User: The target is the MRH domain of the protein OS-9 homolog from Yarrowia lipolytica.

Target sequence: GDCLFYEQGFFSYRFCYGSGVVQYRRHGDNYFPRIYPPPQADDSPTFVLGSFEKDDTTNTVTSAGGIPFLAHRLRSGTHCPLTGANREIEVQFVCDKNVQHDHILWIKEKRTCNYVMQVGTPRLCKD

Starting design, a 74-residue minibinder: MKLSKKEKEELKKILEKLRSAQDQIKELIKEVDKRLDELDDDDDDDDLIDFINDLLDSYAAIDYNIKIIENMLQ

Computed backbone of the complex, before any changes:
């Protein structure tokens, strides 16, 4: 299946539904092509933020505007030395009528090593 | 790697400063996490979230450069 990619700041991200979310480093010159898996370089950080193969929890959630979104809570990511716990990520799917394909809208850490990612998809649009 | 003695000494000084700055950023991350913990889960503070994300990016970038310099000194 196809994967989604997103770039922000120091890191790049790959989301593959059914597999998980990976955070990796785009090299400092910012001209490297987007590659996954990243090149075998011992100086390039790669972290699993969450995996479907373990603690996948799916919920339907209503936003403040009354628009529902589907959320997957993915656990069992790479160990985070800042918190002493494993990374985890909540993947939220929201309706986006203006696109033909899924795309990552944003990724943020709401707590250290605890991520939220929002994916826009036409598949959740009624009509 | 053909580093002179002077180059090694300068890299060690740079490394010490990077480690100190990283420790300071780590402490600030802890403080911002505490402020975030005081908020309701549904009450996002977008500015504070942006701030901790910038700090986490800076921490990661410094950590990466520390590792590069440590490798040069081996």
């Amino acid at each position: 299946g196809d994967c989604l990619f997103y770039e922000q700041g120091f890191f790049s991200y790959r989301f593959c539904y059914g597999s998980g979310v990976v955070q990796y480093r785009r090299h400092g010159d910012n001209y490297f092509p987007r590659i996954y898996p990243p090149p075998q370089a011992d100086d390039s950080p790669t972290f699993v933020l969450g995996s479907f193969e373990k603690d996948d929890t799916t919920n339907t959630v209503t936003s403040a505007g009354g628009i529902p979104f589907l959320a997957h809570r993915l656990r069992s990511g790479t160990h985070c030395p800042l918190t002493g716990a494993n990374r985890e990520i909540e993947v939220q799917f929201v309706c986006d009528k203006n696109v033909q394909h899924d795309h990552i809208l944003w990724i943020k850490e709401k707590r250290t090593c605890n991520y939220v990612m929002q994916v826009g998809t036409p598949r959740l649009c009624k009509d | 790697m053909k580093l002179s003695k002077k180059e090694k000494e300068e890299l060690k000084k740079i490394l010490e400063k990077l480690r100190s700055a990283q420790d300071q950023i780590k402490e600030l991350i802890k403080e911002v996490d505490k402020r975030l913990d005081e908020l309701d889960d549904d009450d996002d503070d977008d500015d504070l979230i942006d701030f901790i994300n910038d700090l986490l990016d800076s921490y990661a970038a410094i950590d990466y450069n520390i590792k590069i310099i440590e490798n040069m000194l081996q």

What is the site like?

Advisor: One side is a charged target strand, Lys108 to Arg111, followed by Thr112. The other includes the aromatic Phe10 and Phe11 and the loop residue Leu82. The binder covers both with two helices, its Asp37, Asp44 and Asp50 forming salt bridges with target Arg111, Lys110 and Lys108 respectively. Every structure and binding outcome here is computed, not measured.

User: How does mutating binder glutamine 24 to serine and lysine 26 to arginine affect recognition of the target?

Advisor: Predicted recognition is essentially the same, so the starting design remains the incumbent, the best so far. In its first helix, Gln24 has no steady contact and Lys26 rests against target Leu82. The variant cannot be placed reliably, so its contacts are unknown.

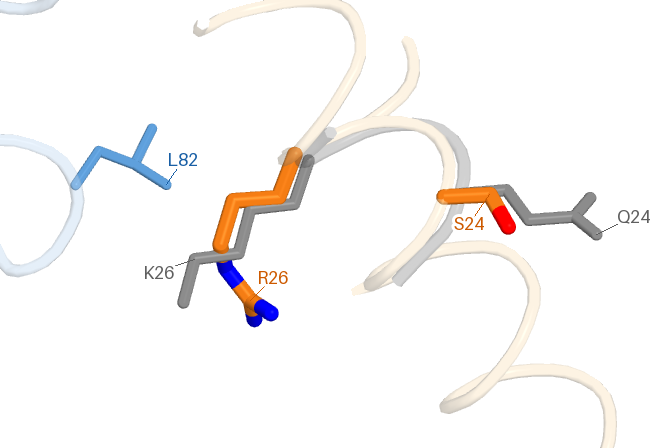
Lysine 26 to arginine and glutamine 24 to serine with target Leu82, showing old side chains in gray, new ones in orange and the target in blue. Throughout, dashed lines are the polar contacts of just the one model drawn; only those that persist from model to model count as bonds in the text.

User: Aspartate 50 to glutamine, leucine 56 to valine and aspartate 57 to methionine: keep or toss?

Advisor: Toss; predicted binding worsens. In the incumbent's second helix, Asp50 pairs with target Lys108, Leu56 lies against target Glu109 and Thr112, and Asp57 grazes target Gly9, Phe10 and Phe11. The variant's placement is uncertain, and no single mutation can be blamed.

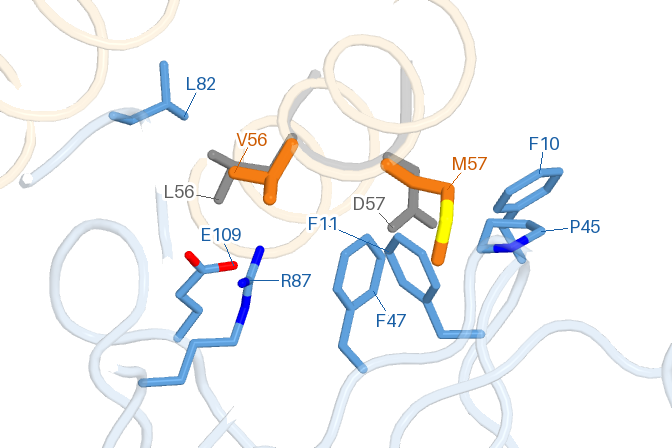
Aspartate 57 to methionine and leucine 56 to valine, with the old binder overlaid on the new pose near target Phe10, Phe11, Leu82 and Glu109.

User: Assess whether tyrosine 64 to leucine, asparagine 65 to glutamine and asparagine 71 to arginine are likely to gain or lose affinity.

Advisor: A large gain is predicted, and this variant becomes the incumbent. On the second helix, Tyr64 touches target Phe10, Arg25 and Pro45, whereas the smaller Leu64 touches target Phe10 and Asp43. Arg71 forms a salt bridge with that same Asp43, where Asn71 has no steady contact. Position 65 has none either way. Better fit and charge pairing may both help, but their shares cannot be separated.

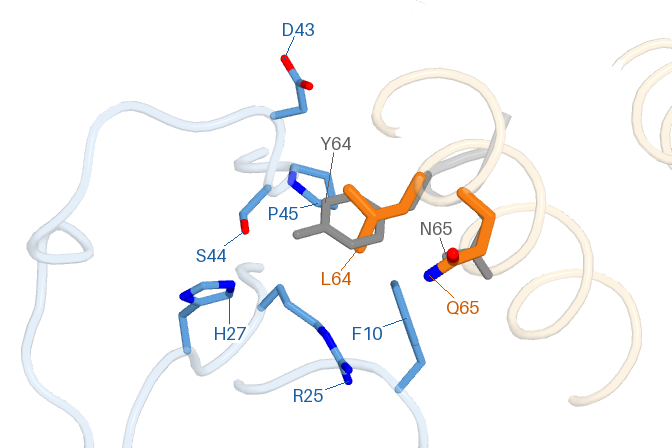
Tyrosine 64 to leucine and asparagine 65 to glutamine, with target Phe10, Arg25, Asp43 and Pro45.

User: If we mutate isoleucine 52 to leucine and aspartate 57 to glutamate, do we lose affinity?

Advisor: No, we are predicted to gain it, and both second-helix mutations carry forward. Ile52 only brushes target Glu109 and Thr112, while Leu52 settles against target Arg111. Glu57 keeps aspartate's contact with target Phe10 and adds a hydrogen bond to its backbone, plausibly through longer reach. Together they apparently outweigh the loss of the salt bridge from Asp50 to target Lys108.

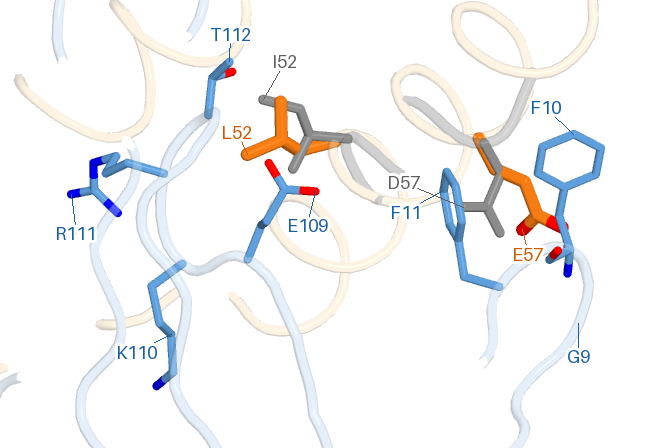
Aspartate 57 to glutamate and isoleucine 52 to leucine, with target Phe10, Glu109, Arg111 and Thr112.

User: Does lysine 12 to arginine make this a better binder?

Advisor: Yes, in the prediction it does, and Arg12 joins the incumbent. Neither side chain at this first-helix position steadily touches the target, so the contacts do not explain the gain.

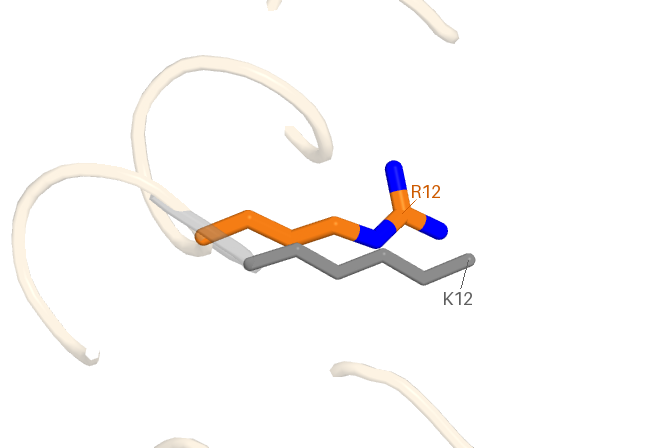
Lysine 12 to arginine, with no target residue close enough to draw.

User: Do alanine 61 to proline and leucine 64 to tyrosine disrupt association with the target?

Advisor: No, modelled association is about the same, and the incumbent stays. Both positions keep touching target Phe10 and add target Phe32, and Tyr64 also reaches target Arg25 and Pro45. Other contacts appear elsewhere, but Glu57 no longer rests on target Phe10. Proline tends to strain a helix, so gains and costs may cancel.

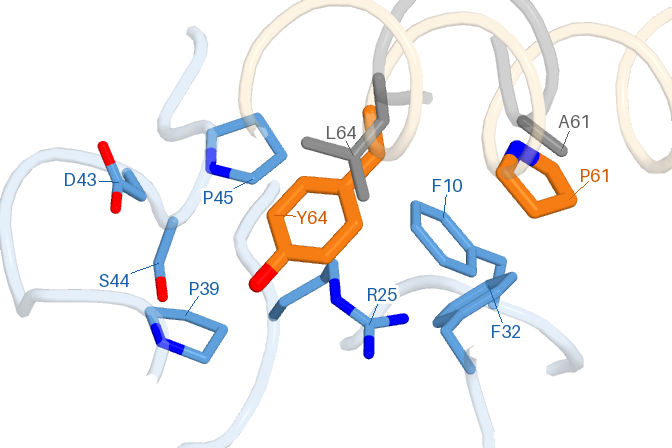
Leucine 64 to tyrosine and alanine 61 to proline, with target Phe10, Arg25, Phe32 and Pro45.

User: What happens to recognition with leucine 36 to glutamate, aspartate 37 to asparagine and leucine 52 to serine?

Advisor: Predicted recognition suffers greatly. All three incumbent residues engage target Arg111: first-helix Leu36 through packing and a backbone hydrogen bond, neighbouring Asp37 through a salt bridge, and Leu52 through packing. The variant has no dependable pose, but stripping both hydrophobic cover and a charge partner from that arginine is a plausible cause.

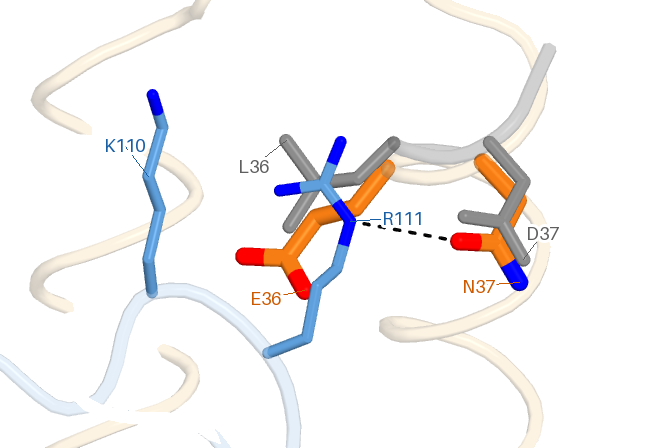
Leucine 36 to glutamate and aspartate 37 to asparagine, with target Lys110 and Arg111.

User: Lysine 26 to methionine, aspartate 37 to tryptophan and leucine 52 to phenylalanine: keep or toss?

Advisor: Toss; computed binding is far worse. Met26 preserves the contact with target Leu82, and Phe52 spreads over target Glu109, Arg111 and Thr112. Trp37 lies against target Arg111 but cannot replace the salt bridge, and Glu57 loses its hydrogen bond to target Phe10. Lost charge pairing or extra bulk could be responsible.

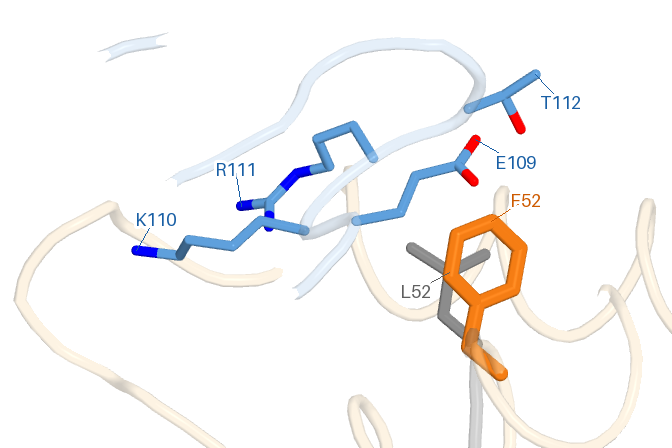
Leucine 52 to phenylalanine, with target Glu109, Lys110, Arg111 and Thr112.

User: Assess whether the leucine 64 to phenylalanine variant is likely to gain or lose affinity.

Advisor: It is expected to lose affinity. Phe64 retains the contact with target Phe10 and adds target Arg25, while binder Ile29 loses touch with target Thr112. The rigid ring may shift how the helices sit, so touching more locally need not mean fitting better overall.

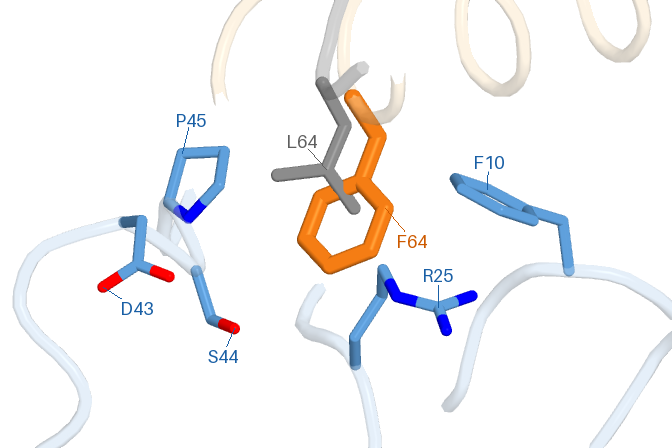
Leucine 64 to phenylalanine, with target Phe10, Arg25 and Asp43.

User: If we mutate leucine 56 to asparagine, do we lose affinity?

Advisor: Yes, predicted affinity falls. Leu56 nestles against target Glu109 and Thr112; Asn56 keeps the former contact and trades the latter for a hydrogen bond. A polar amide must shed water to enter an interface, and the new bond probably does not repay that cost and the lost packing.

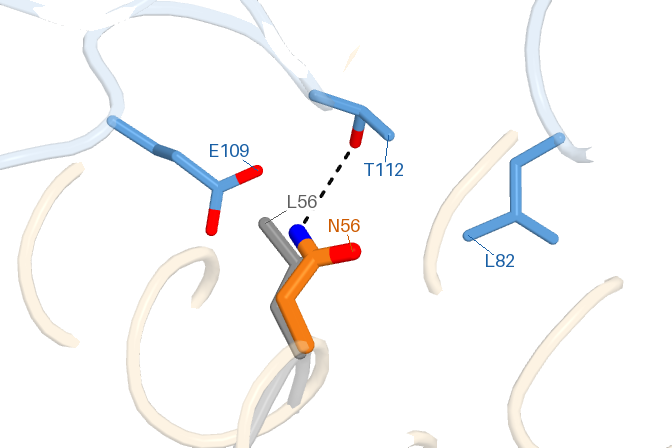
Leucine 56 to asparagine, with target Leu82, Glu109 and Thr112.

User: Do glutamate 57 to aspartate, leucine 64 to tyrosine and glutamine 65 to asparagine make a better binder?

Advisor: No, a worse one by prediction. The shorter Asp57 loses the hydrogen bond to the backbone of target Phe10 and only skims that region. Tyr64 adds contacts with target Phe32, Pro33 and Pro45, including a hydrogen bond to the Phe32 backbone, while position 65 stays out of contact. This fits a need for reach at 57, without isolating it.

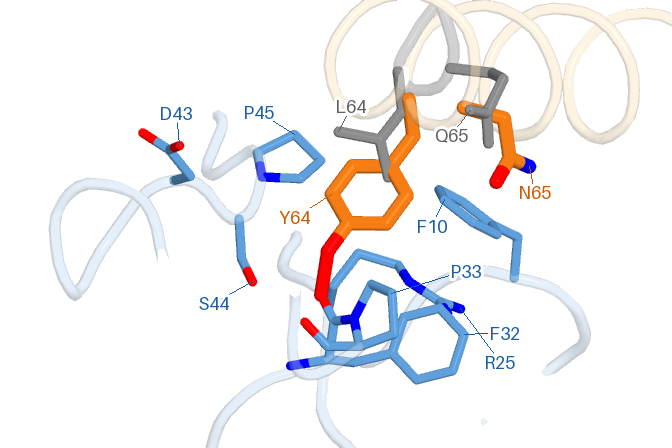
Leucine 64 to tyrosine and glutamine 65 to asparagine, with target Phe10, Phe32, Pro33 and Pro45.

User: Does aspartate 23 to serine disrupt association?

Advisor: No, computed association is essentially unaffected, and the incumbent keeps Asp23. Neither residue at this first-helix position has a steady target partner. New contacts from Leu64 to target Arg25 and from Ile68 to target Asp43 bring no evident benefit.

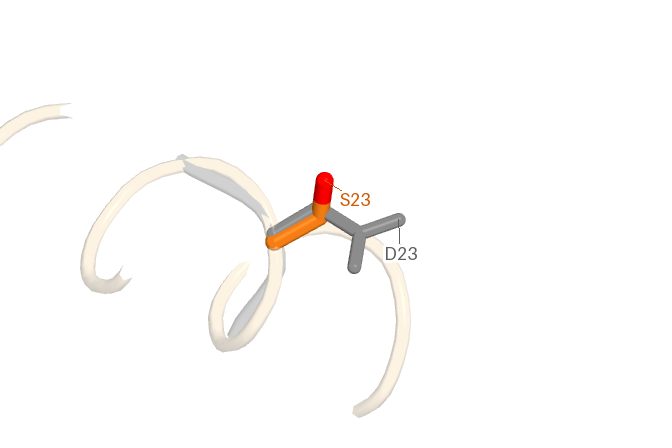
Aspartate 23 to serine, with no target residue near enough to show.

User: How do leucine 64 to tyrosine and isoleucine 69 to valine affect recognition?

Advisor: Modelled recognition suffers. Tyr64 still meets target Phe10, adds target Asp43, Ser44 and Pro45, and hydrogen bonds to target His27. Position 69, further along the second helix, has no steady contact before or after. Binder Ile29 again parts from target Thr112, which suggests the ring alters the seating, though Val69 may contribute.

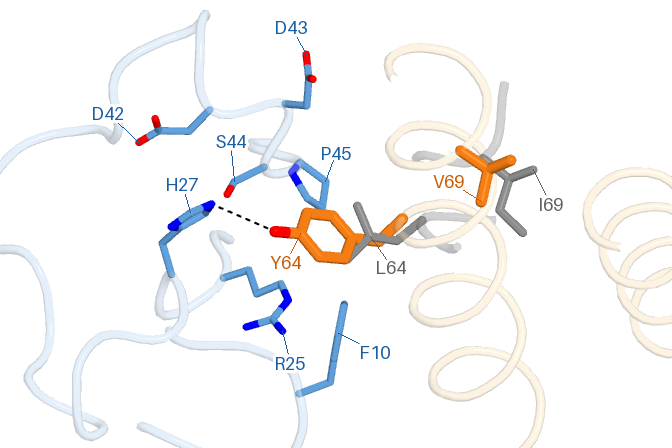
Leucine 64 to tyrosine and isoleucine 69 to valine, with target Phe10, His27, Asp43, Ser44 and Pro45.

User: Leucine 52 to glycine: keep or toss?

Advisor: Toss; binding is predicted to weaken. Glycine has no side chain to replace leucine's packing against target Arg111, and it may also loosen the helix. Binder Asp50 regains its salt bridge with target Lys108, evidently without making up the difference.

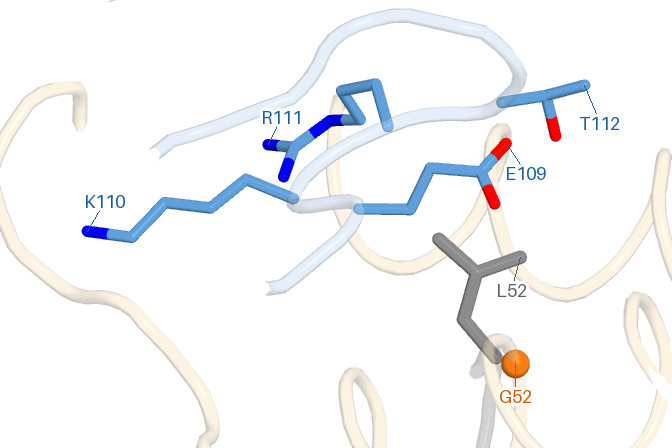
Leucine 52 to glycine, with target Glu109, Arg111 and Thr112.

User: Assess whether glutamate 57 to phenylalanine is likely to gain or lose affinity.

Advisor: A large loss is expected. Phe57 still touches target Phe10, but its ring cannot make glutamate's hydrogen bond to the backbone. Binder Ala60 also loses contact with target Phe10 and Phe11, and Asn53 stops packing against target Glu109. The ring probably both removes a polar anchor and crowds a close fit.

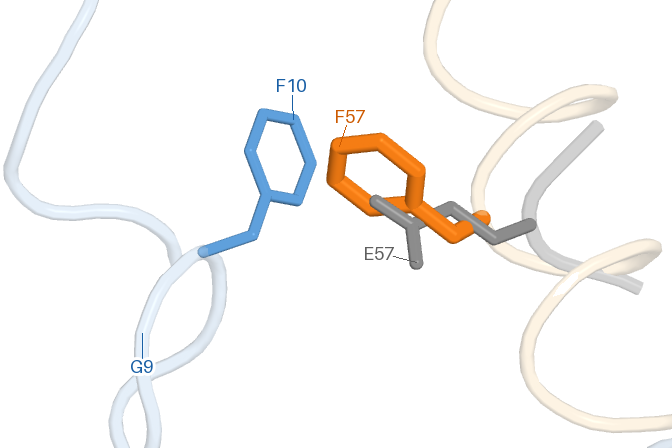
Glutamate 57 to phenylalanine, with target Gly9 and Phe10.

User: Which design is best overall?

Advisor: The incumbent carrying lysine 12 to arginine, isoleucine 52 to leucine, aspartate 57 to glutamate, tyrosine 64 to leucine, asparagine 65 to glutamine and asparagine 71 to arginine. It is predicted to bind far better than the start, with moderate confidence in the modelled interface.

Its sequence: MKLSKKEKEELRKILEKLRSAQDQIKELIKEVDKRLDELDDDDDDDDLIDFLNDLLESYAAIDLQIKIIERMLQ

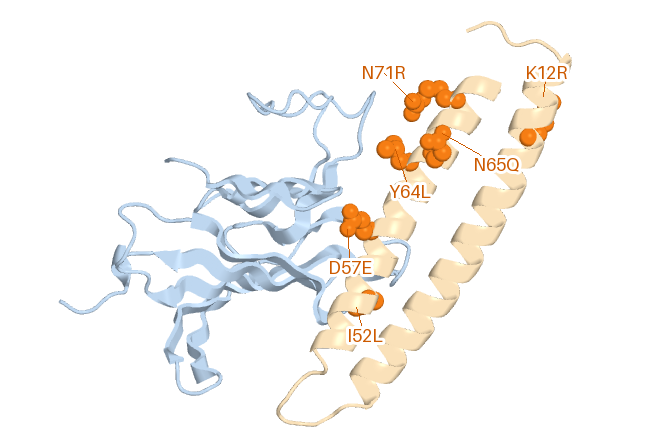
The whole final complex, with the target pale blue, the binder pale orange and side chains that differ from the start as orange spheres.

User: What does this target want from a binder?

Advisor: The predictions favor surrounding target Arg111 with leucines at binder positions 36 and 52 and an acid at 37, though only 52 is tested alone. They also favor hydrophobic Leu56 against target Glu109 and Thr112. At target Phe10, they prefer binder Glu57, long enough to hydrogen bond to the backbone, and aliphatic Leu64, with small Ala60 and Ala61 sitting close.

Other contacts persist without being tested individually: binder Asp33 hydrogen bonds to target Thr112, Asn53 to the backbone of target Glu109, Asp44 pairs with target Lys110, and Lys26 and Tyr59 rest on target Leu82. Binder Arg12 is favored for no visible reason, while Arg71's salt bridge is not a steady feature of the final interface.

The predictions argue against glycine at 52, asparagine at 56 and phenylalanine at 57 or 64. Less directly, they discourage removing the charge at 37, and tyrosine at 64 at best breaks even in combination. Added peripheral contacts do not appear to compensate for a poorer fit around target Phe10, Arg111 and Thr112.